# Mutating an antibody Fv against Staphostatin B

The target is Staphostatin B, a cysteine protease inhibitor from Staphylococcus aureus.

Target sequence: MYQLQFINLVYDTTKLTHLEQTNINLFIGNWSNHQLQKSICIRHGDDTSHNQYHILFIDTAHQRIKFSSIDNEEIIYILDYDDTQHILMQTSSKQGIGTSRPIVYERLV

Starting Fv: VH: EVQLVQSGAEVKKPGESLKISCKGSGYIFTRYWIGWVRQMPGKGLEWMGIIDPEDSKTRYSPSFQGQVTISADKSITTAYLQWSSLKASDTAMYYCARGLEIQSWTLGHWGQGTLVTVSS VL: DIVMTQTPLSSPVTLGQPASISCRSSQSHPNEDQEYWVYWLQQRPGQPPRLLIYENKYRLSGVPDRFSGSGAGTDFTLKISRVEAEDVGVYYCMQAFNKPLTFGGGTKVEIK

The predicted pose of the binder on its target:
């Protein structure tokens, strides 16, 4: 069966531009990689959500975001938007040692 | 708009103390680390150290450990670089820089610099 | 400490011609590492440094597309496709792969 990861993105909307919020919205949805049997569910969250992840960086020019779990801040997640059907996810350490190969996720209907 | 505004140029004598400042605005001050960089006259850039303004934890380059003090006052969104006893070799331009990303060592936004001249 | 060696030290260029600045790291980045922690700074005469490119290849907002970064392993390059008068200054590479942060020695770009 698929390994499912819930990602509730927590950020202060009063501190983000419309373009930045639009950039985050590109990643909202259900995504899967069938070969690895992995799925991610990315949602808007708040301080009452389970599985909270804090936005660390938004690059609207390249349609990418970085975030970390409140439960393990040493792992940095990096998402790149490819198109409406595909995103890429990588992980790195907060210390800057190593970055995983990208995993391509396809949008689930 | 993110801004880092540094205190004005200083002319000092050897042995004097000095504290220069870097005031941040246009962002949540405690979310971003502040680093300090020295540029000696006609030379390149040297990383001195960094501070997390949330808890005031610092990390220094080995070359600057014990030579300067980095601090911050989050109530006025200001970071500081301080010498207890200046030397002529401290003559340089000093920059503060904010991380590009939240809680990051990278230096994304730079202050205008503070020229410190130490001469007898 | 990682040493970043920049070449050339000075790059006099005719307006409208390309410039290429190299930076070599004393330590290799792992081949499987898809993020290269190399940054390019511009320091115009009399001004503070300005970040142009983060993580090897990503231009910051407001940086003209004539600037591009590339490289892998130990060898990294900043290219200016057509040098303009406002591009005069000193360019530094910076690595954030390993602490402490270190800078290359700088490359002066000037109009001849």
């Amino acid at each position: 069966m698929y390994q499912l990861q819930f990602i509730n993105l927590v950020y202060d909307t009063t501190k983000l531009t419309h373009l930045e919020q639009t950039n985050i919205n590109l990643f909202i949805g259900n995504w899967s990689n069938h070969q690895l049997q992995k799925s991610i569910c990315i949602r808007h969250g708040d301080d009452t959500s389970h599985n909270q992840y804090h936005i660390l960086f938004i690059d609207t020019a390249h349609q990418r975001i970085k975030f970390s779990s409140i439960d393990n801040e040493e792992i940095i997640y990096i998402l790149d938007y490819d198109d409406t059907q595909h995103i890429l996810m990588q992980t790195s350490s907060k210390q800057g040692i190593g970055t995983s190969r990208p995993i391509v996720y396809e949008r689930l209907v | 708009e993110v801004q880092l505004v540094q205190s004005g140029a200083e002319v000092k004598k050897p042995g004097e103390s000095l504290k220069i400042s870097c005031k941040g605005s246009g962002y949540i001050f405690t979310r971003y680390w502040i680093g300090w960089v020295r540029q000696m006259p006609g030379k390149g850039l040297e990383w001195m150290g960094i501070i997390d303004p949330e808890d005031s934890k610092t990390r220094y380059s080995p070359s600057f450990q014990g030579q300067v003090t980095i601090s911050a006052d989050k109530s006025i969104t200001t970071a500081y670089l301080q010498w207890s006893s200046l030397k002529a070799s401290d003559t340089a331009m000093y920059y503060c820089a904010r991380g590009l990303e939240i809680q990051s060592w990278t230096l994304g936004h730079w202050g205008q610099g503070t020229l410190v001249t130490v001469s007898s | 400490d990682i040493v970043m060696t920049q070449t050339p030290l000075s790059s006099p260029v005719t307006l409208g011609q390309p410039a290429s600045i190299s930076c070599r790291s004393s330590q290799s980045h792992p081949n499987e590492d898809q993020e290269y922690w190399v940054y390019w700074l511009q320091q115009r005469p009399g001004q503070p440094p300005r970040l142009l490119i983060y993580e090897n290849k990503y231009r910051l907002s407001g940086v003209p597309d004539r600037f591009s970064g590339s490289g892998a392993g130990t060898d990294f390059t900043l290219k200016i496709s057509r040098v303009e008068a406002e591009d005069v200054g000193v360019y530094y590479c910076m690595q954030a792969f390993n602490k402490p942060l270190t800078f290359g020695g700088g490359t002066k770009v000037e109009i001849k």

Every structure here is modelled, and every effect on binding is predicted by scoring those models, not measured. The prefixes H: and L: mark the binder's heavy and light chains, and residues without a prefix belong to the target. Numbering is sequential along each chain.

The starting Fv sits across target strands and a nearby loop. On the strands, CDR-H3 places H:L100 and H:E101 against F57. H:E101 also forms a salt bridge with K66, and H:I102 rests on L56, their backbones hydrogen-bonded. Framework residue L:Y54 contacts F57 and D59, while in CDR-L2, L:E55 pairs with R64 and K66 and L:Y58 lies against H62 and R64.

Along the target loop, H:W33 and H:Q103 contact K94, and L:K99 hydrogen-bonds to the Q95 backbone. CDR-L1 sets L:W37 on G96 and L:E35 on T99. This design is the first parent sequence, meaning the best so far, from which each variant is made and against which it is judged.

## Variant 1

H:I102R comes out level with the parent sequence in the prediction and is not kept. The pose changes: the isoleucine's packing and backbone pairing with L56 give way to a backbone hydrogen bond to Q90, with the arginine close to the likewise positive R64. Gains and losses may cancel, but the altered pose makes the side chain hard to judge.

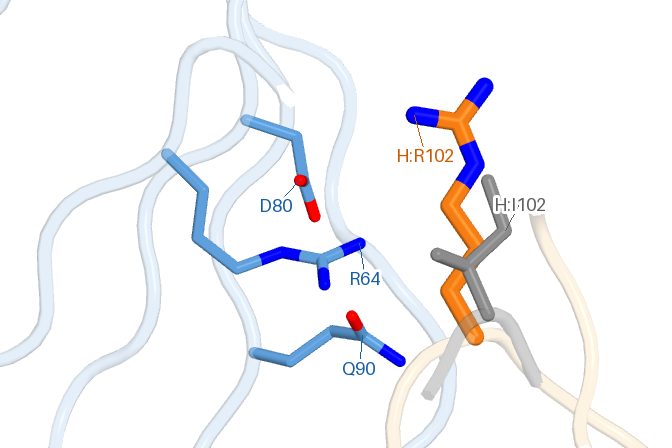
H:I102R near R64, D80 and Q90, with the old binder laid onto the new pose, the old side chain gray, the new one orange and target residues blue. Throughout, dashed lines are the polar contacts of just the one model drawn; the text counts only contacts that most of the models share.

## Variant 2

H:Q103V + L:Q34V + L:Y54H + L:R59T gives a large predicted loss and is dropped. In the parent, H:Q103 contacts K94 and L:Y54 packs against F57 and hydrogen-bonds to D59, while the other two contribute little contact. No reliable pose emerges. Histidine may be too short to replace the tyrosine, though its effect is not isolated.

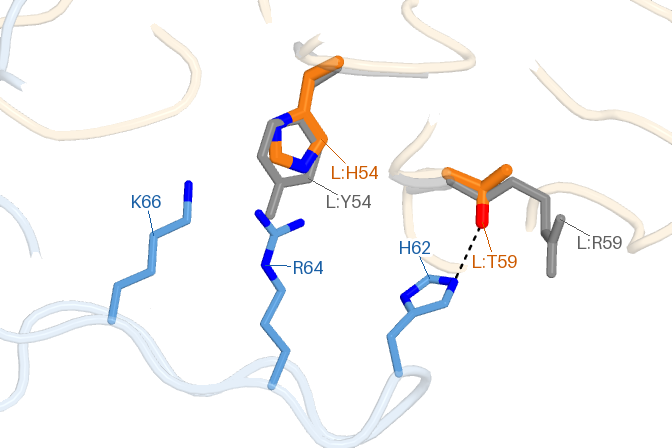
L:Y54H and L:R59T with H62, R64 and K66, the old binder overlaid on the new pose.

## Variant 3

With H:I28E + H:W33E + H:I102M + L:R59Y, computed binding goes down, so the parent sequence stays. The mutations remove the indole lying on K94 and replace the branched side chain on L56 with a more flexible one. H:I28 has no lasting contact in the parent, and L:R59 only grazes H62. Lost packing is a plausible cause, but the new placement is uncertain.

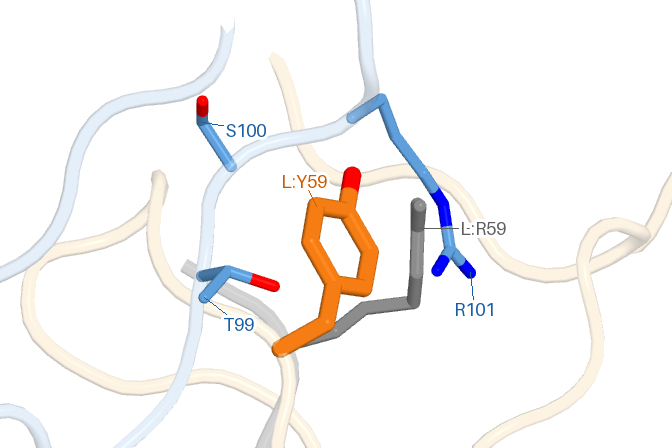
L:R59Y with T99, S100 and R101, the old binder overlaid on the new pose.

## Variant 4

L:Y58L is far inferior by the score and is set aside. This CDR-L2 tyrosine lies against H62 and R64 and hydrogen-bonds to R64. Leucine has neither ring nor hydroxyl, and the variant finds no dependable pose. Flat aromatic rings pack well against histidine and arginine, which may be why an aliphatic side chain falls short.

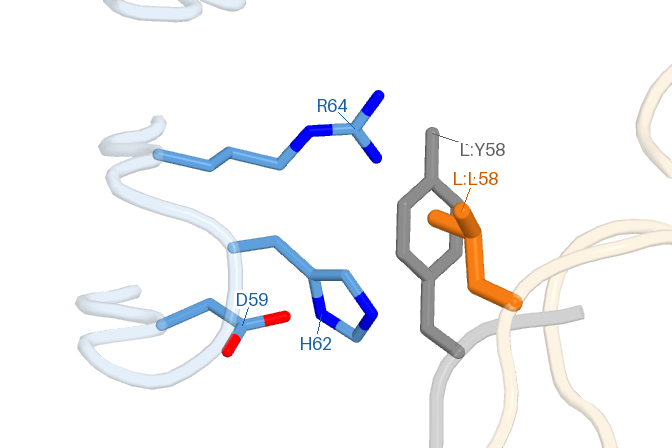
L:Y58L with target residues D59, H62 and R64.

## Variant 5

H:I28T + H:E101D + L:K99Y comes out far behind in the prediction and is discarded. Aspartate shortens the acid that pairs with K66, tyrosine replaces the lysine bonded to the Q95 backbone, and H:I28 has no steady contact to lose. With the new geometry unresolved, the contacts cannot show which mutation matters.

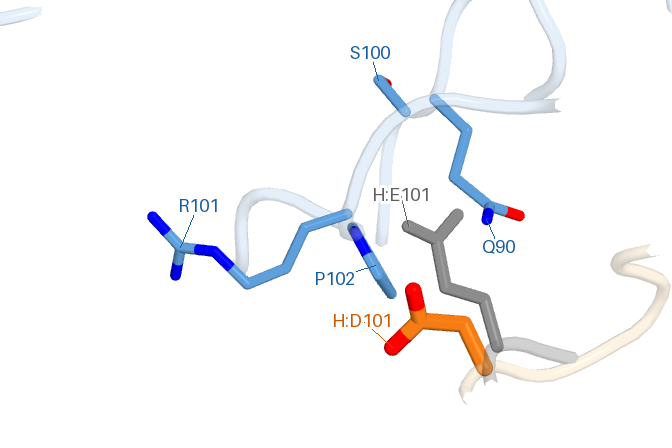
H:E101D with Q90, S100, R101 and P102, the old binder overlaid on the new pose.

## Variant 6

For H:I28T + H:E101P + L:W37E + L:F97Y, the predicted loss is large, and the parent sequence stands. Proline removes the charge facing K66 and constrains the CDR-H3 backbone. Glutamate replaces the tryptophan that covers G96 and hydrogen-bonds to its backbone, where L:F97 also makes slight contact. Either change could be costly, but there is no trustworthy pose to inspect.

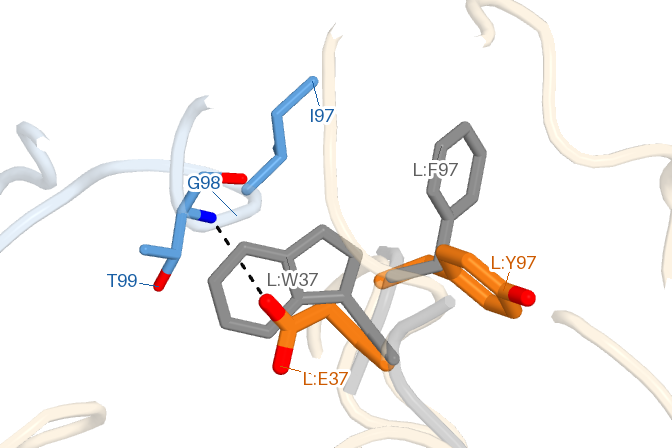
L:W37E and L:F97Y with I97, G98 and T99, the old binder overlaid on the new pose.

## Variant 7

H:E101V lowers computed binding and is not carried forward. Glutamate both rests against F57 and forms a salt bridge with K66, whereas valine offers only nonpolar surface. The variant's pose is uncertain, but this single mutation suggests that the negative charge is useful here.

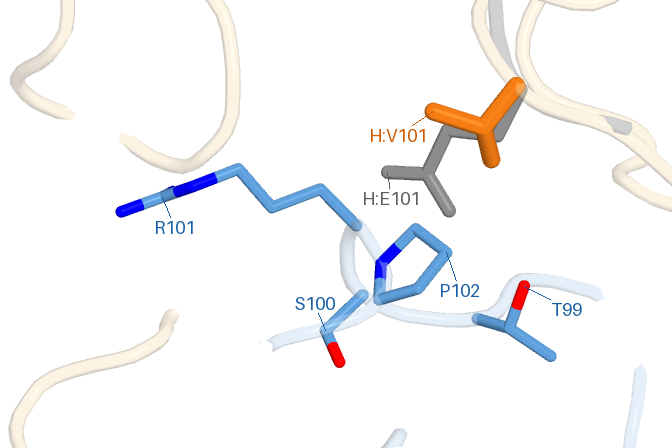
H:E101V with T99, S100, R101 and P102, the old binder overlaid on the new pose.

## Variant 8

H:I28W + H:W33A + L:Y54V is inferior by the score and is dropped. It removes aromatic rings from K94 and from the F57 and D59 patch, while adding one at a position without steady contact. No clear pose results. The smaller side chains probably leave surface uncovered, although their effects cannot be separated.

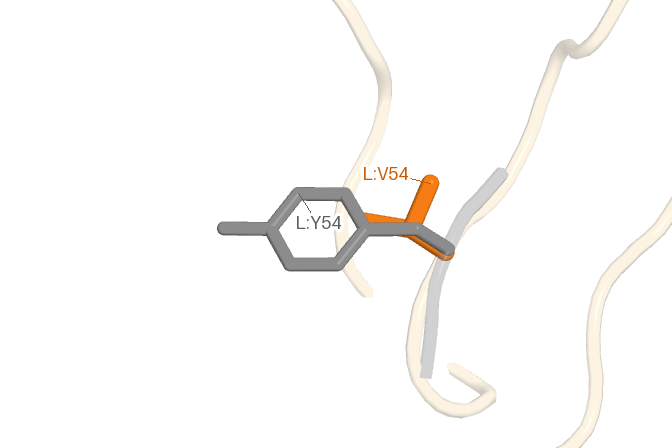
L:Y54V with the old binder overlaid on the new pose and no target residue close enough to draw.

## Variant 9

L:Y54W sends computed binding sharply down, leaving the parent sequence in place. Tyrosine fits against F57 and D59 and hydrogen-bonds to the latter, while the tryptophan variant cannot be placed reliably. Aromatic character alone seems insufficient: the site may need tyrosine's particular size and hydroxyl position.

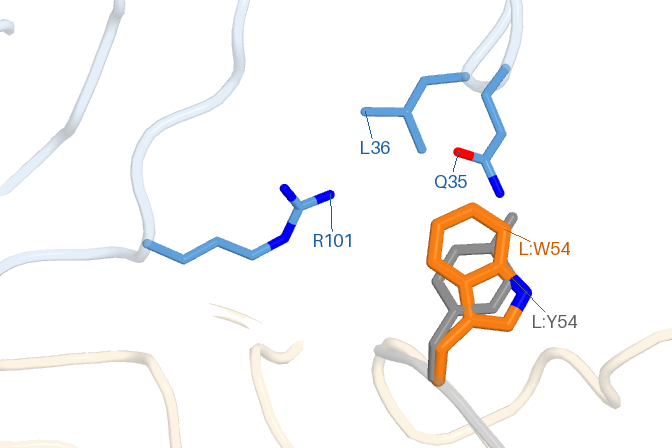
L:Y54W with target residues Q35, L36 and R101, the old binder overlaid on the new pose.

## Variant 10

H:I102F + L:D33H + L:Y58H + L:R59Q falls far behind in the prediction and is not kept. It alters the side chain on L56 and the tyrosine on H62 and R64, along with two residues that merely brush T99 and H62. The new contacts are uncertain. Variant 4 makes the loss of L:Y58 a reasonable suspect.

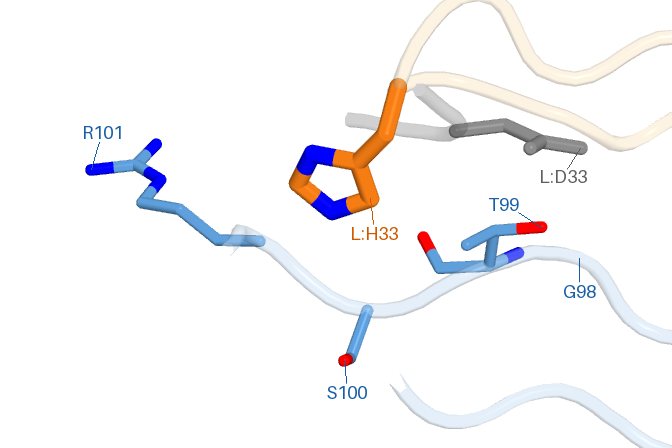
L:D33H with G98, T99, S100 and R101.

## Variant 11

L:W37K brings a slight predicted gain and becomes the parent sequence. The tryptophan's packing and hydrogen bond at G96 disappear, and lysine only skims S93, K94 and G96. Nearby, L:E35 gains a salt bridge with K66. The lysine's own contacts do not explain the gain; removing the bulky ring may let CDR-L1 settle differently.

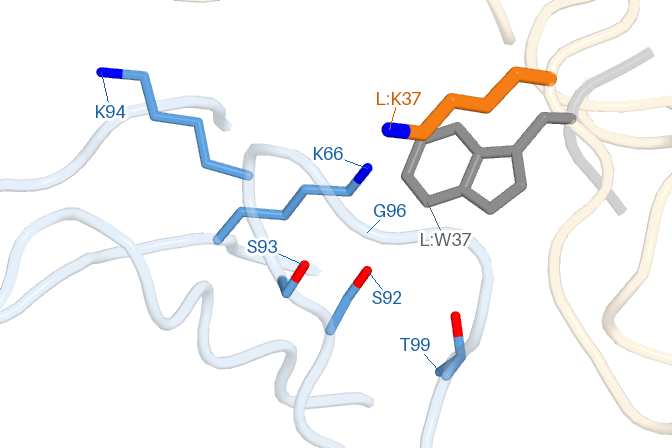
L:W37K with K66, S93, K94, G96 and T99.

## Variant 12

L:E35I + L:K37L + L:A96L comes out ahead in the prediction, and all three mutations are carried forward. L:E35 gives up its K66 salt bridge, but the isoleucine packs against I78, Q90 and T99 and makes a backbone hydrogen bond to T99. L:L37 settles on G96, which lysine only grazed, and L:L96 in CDR-L3 just reaches the same glycine, where alanine had no steady contact.

Glycine leaves the loop backbone accessible, so aliphatic side chains may cover this region better than charged ones. The gain belongs to the combination.

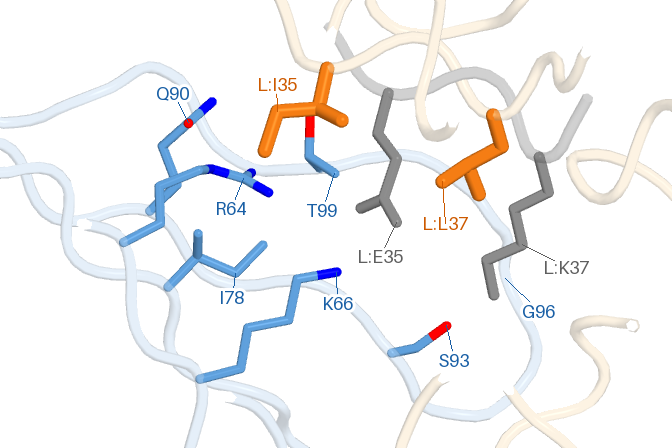
L:E35I and L:K37L with K66, I78, Q90, G96 and T99.

## Variant 13

With H:E101D + H:W105P + L:Q34I + L:L60I, computed binding goes up, making this the parent sequence. The shorter H:D101 keeps both F57 packing and the K66 salt bridge, so aspartate is workable here despite variant 5. H:P105 lightly touches K94 and Q95, where tryptophan had no lasting contact, and L:L60I stays off the interface.

CDR-L1 rearranges its contacts. L:Q34 hydrogen-bonds to Q90 and the R101 backbone and lies along T99 to R101, whereas L:I34 rests on G98. L:I35 shifts its packing from I78 and T99 to R101 and now pairs backbone to backbone with T99. L:E32 gains a backbone hydrogen bond to R101. This alignment may underlie the gain, but no mutation is tested alone.

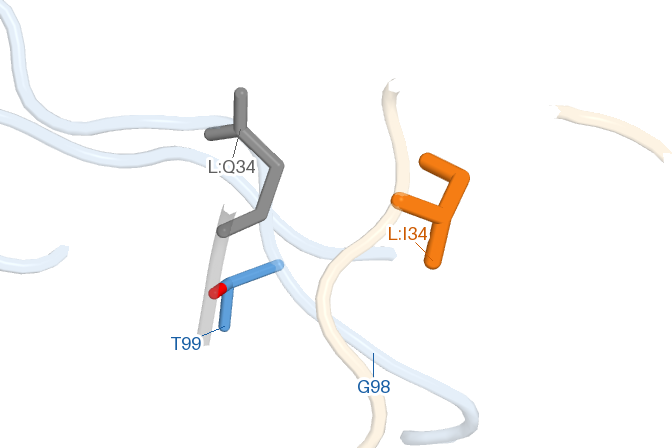
L:Q34I with G98 and T99, the old binder overlaid on the new pose.

## Variant 14

H:K57D + H:D101P + H:Q103G + L:L37E is far inferior by the score and is discarded. H:K57 has no steady contact, but the other mutations remove the acid facing K66, strip a side chain from K94 and put a charge where leucine covers G98 and T99. The pose is unresolved. The same proline and glutamate occur together in variant 6, so their costs remain entangled.

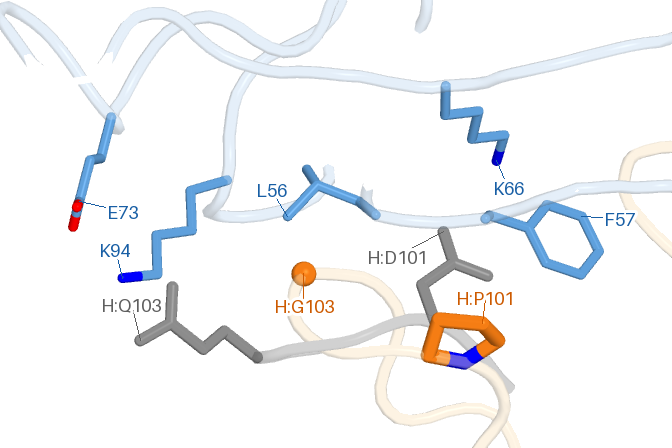
H:D101P and H:Q103G with L56, F57, K66, E73 and K94.

## Variant 15

L:E32V + L:D33E + L:Y58E produces a large predicted loss, and the parent sequence is retained. In the parent, L:E32 makes a backbone hydrogen bond to R101, L:D33 skims T99 to R101, and L:Y58 lies against H62 and R64. The variant has no dependable pose. Glutamate could in principle pair with R64, but the result again fits a need for the tyrosine ring.

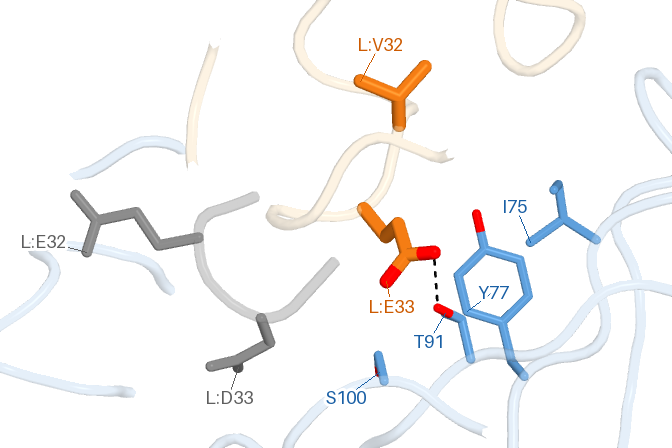
L:D33E and L:E32V with I75, Y77, T91 and S100, the old binder overlaid on the new pose.

## Variant 16

L:K99Y leaves computed binding essentially unchanged and is not adopted. In this parent the CDR-L3 lysine no longer has a steady contact, while tyrosine packs against Q95. L:D33 gains a backbone pairing with R101, but L:L37 loses its packing on G98. These changes may offset one another.

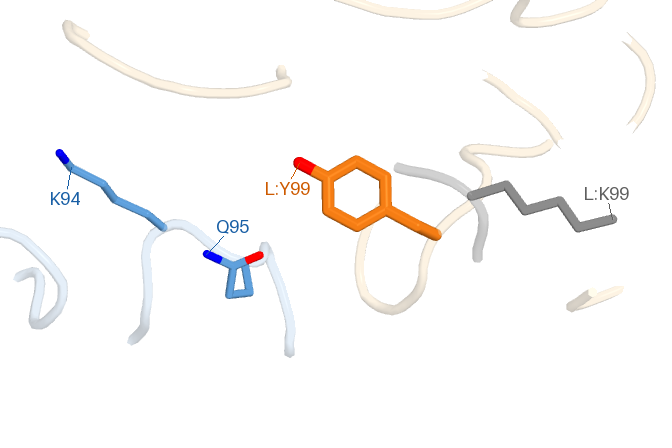
L:K99Y with K94 and Q95.

## Variant 17

H:Q103D + L:D33Q + L:Y36M + L:Y58Q ends up far behind in the prediction and is dropped. L:D33 and L:Y36 only brush the target loop in the parent, whereas H:Q103 rests on K94 and L:Y58 on H62 and R64. No reliable placement is found. Losing the L:Y58 ring is again a likely contributor, though the other mutations may add to it.

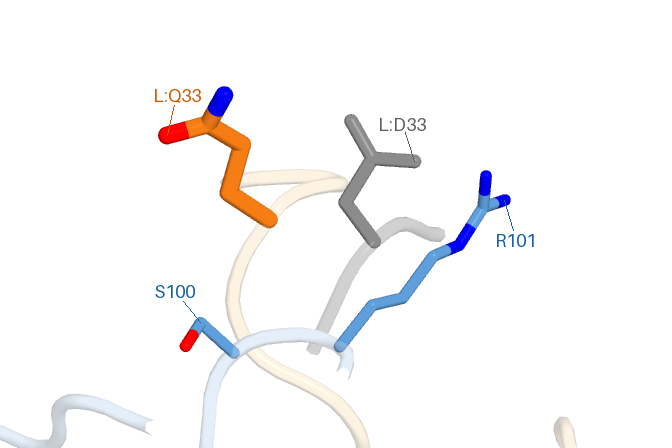
L:D33Q with S100 and R101.

## Variant 18

H:E54K + H:Q103N + L:N31D is about even by the score, so the parent sequence stays. Both charge changes fall at positions without steady contact before or after. The shorter H:N103 scarcely reaches K94, and H:W33 also loses its packing there, while L:I34 picks up I97. Packing on K94 may be partly dispensable, or the new contact may compensate.

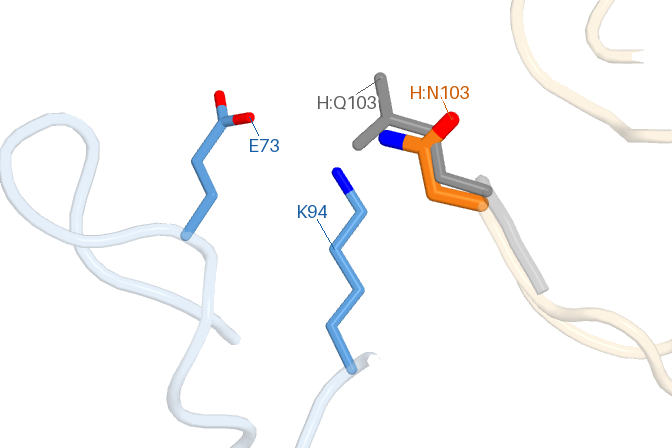
H:Q103N with E73 and K94.

## Variant 19

Under L:I35M + L:L37Y + L:Y54Q, computed binding drops steeply, and the variant is not kept. It replaces the branched side chains lying along G98, T99 and R101, together with the tyrosine that contacts F57 and now hydrogen-bonds to D59 and R64. The pose is uncertain. Variant 9 points toward L:Y54, but the CDR-L1 mutations may share the cost.

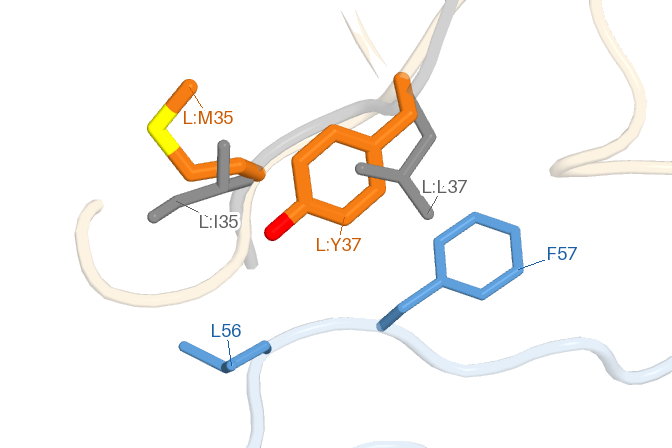
L:I35M and L:L37Y with L56 and F57, the old binder overlaid on the new pose.

## The final design

The best design overall is variant 13: VH: EVQLVQSGAEVKKPGESLKISCKGSGYIFTRYWIGWVRQMPGKGLEWMGIIDPEDSKTRYSPSFQGQVTISADKSITTAYLQWSSLKASDTAMYYCARGLDIQSPTLGHWGQGTLVTVSS VL: DIVMTQTPLSSPVTLGQPASISCRSSQSHPNEDIIYLVYWLQQRPGQPPRLLIYENKYRISGVPDRFSGSGAGTDFTLKISRVEAEDVGVYYCMQLFNKPLTFGGGTKVEIK

Relative to the start, it carries H:E101D + H:W105P + L:Q34I + L:E35I + L:W37L + L:L60I + L:A96L. It comes out far ahead of the starting Fv in the prediction, with moderate confidence in the modelled interface.

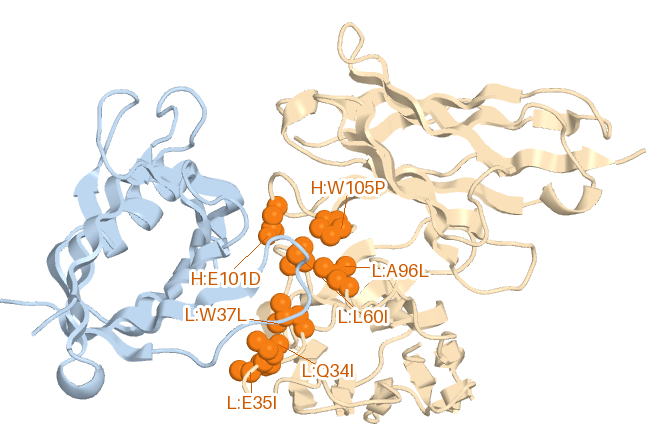
The whole final complex, with the target pale blue, the binder pale orange and side chains that differ from the start as orange spheres.

## What this target wants from a binder

On the strands, the predictions favor tyrosines at L:Y54 and L:Y58, set against F57, D59, H62 and R64. Every variant replacing either one loses, including a single mutation at each. They also favor an acid facing K66, either H:E101 or H:D101. L:E55 pairs with R64 and K66 and H:L100 covers F57, though neither is tested by mutation. H:I102 adds backbone pairing with L56, but arginine there scores similarly in another pose.

Along the target loop from G96 to R101, the predictions favor branched nonpolar side chains combined with backbone hydrogen bonds. L:I34, L:I35, L:L37 and L:L96 supply the packing, joined by L:H29 and L:F97 on I97, although the evidence comes mostly from combined mutations. The K94 and Q95 edge appears more tolerant, accepting H:Q103N or L:K99Y with little predicted change.

The predictions argue against replacing either tyrosine, even with another ring, and against removing the CDR-H3 acid that faces K66. Glutamate in place of L:L37 and replacement of H:W33 also look unfavorable, though both are seen only alongside other mutations.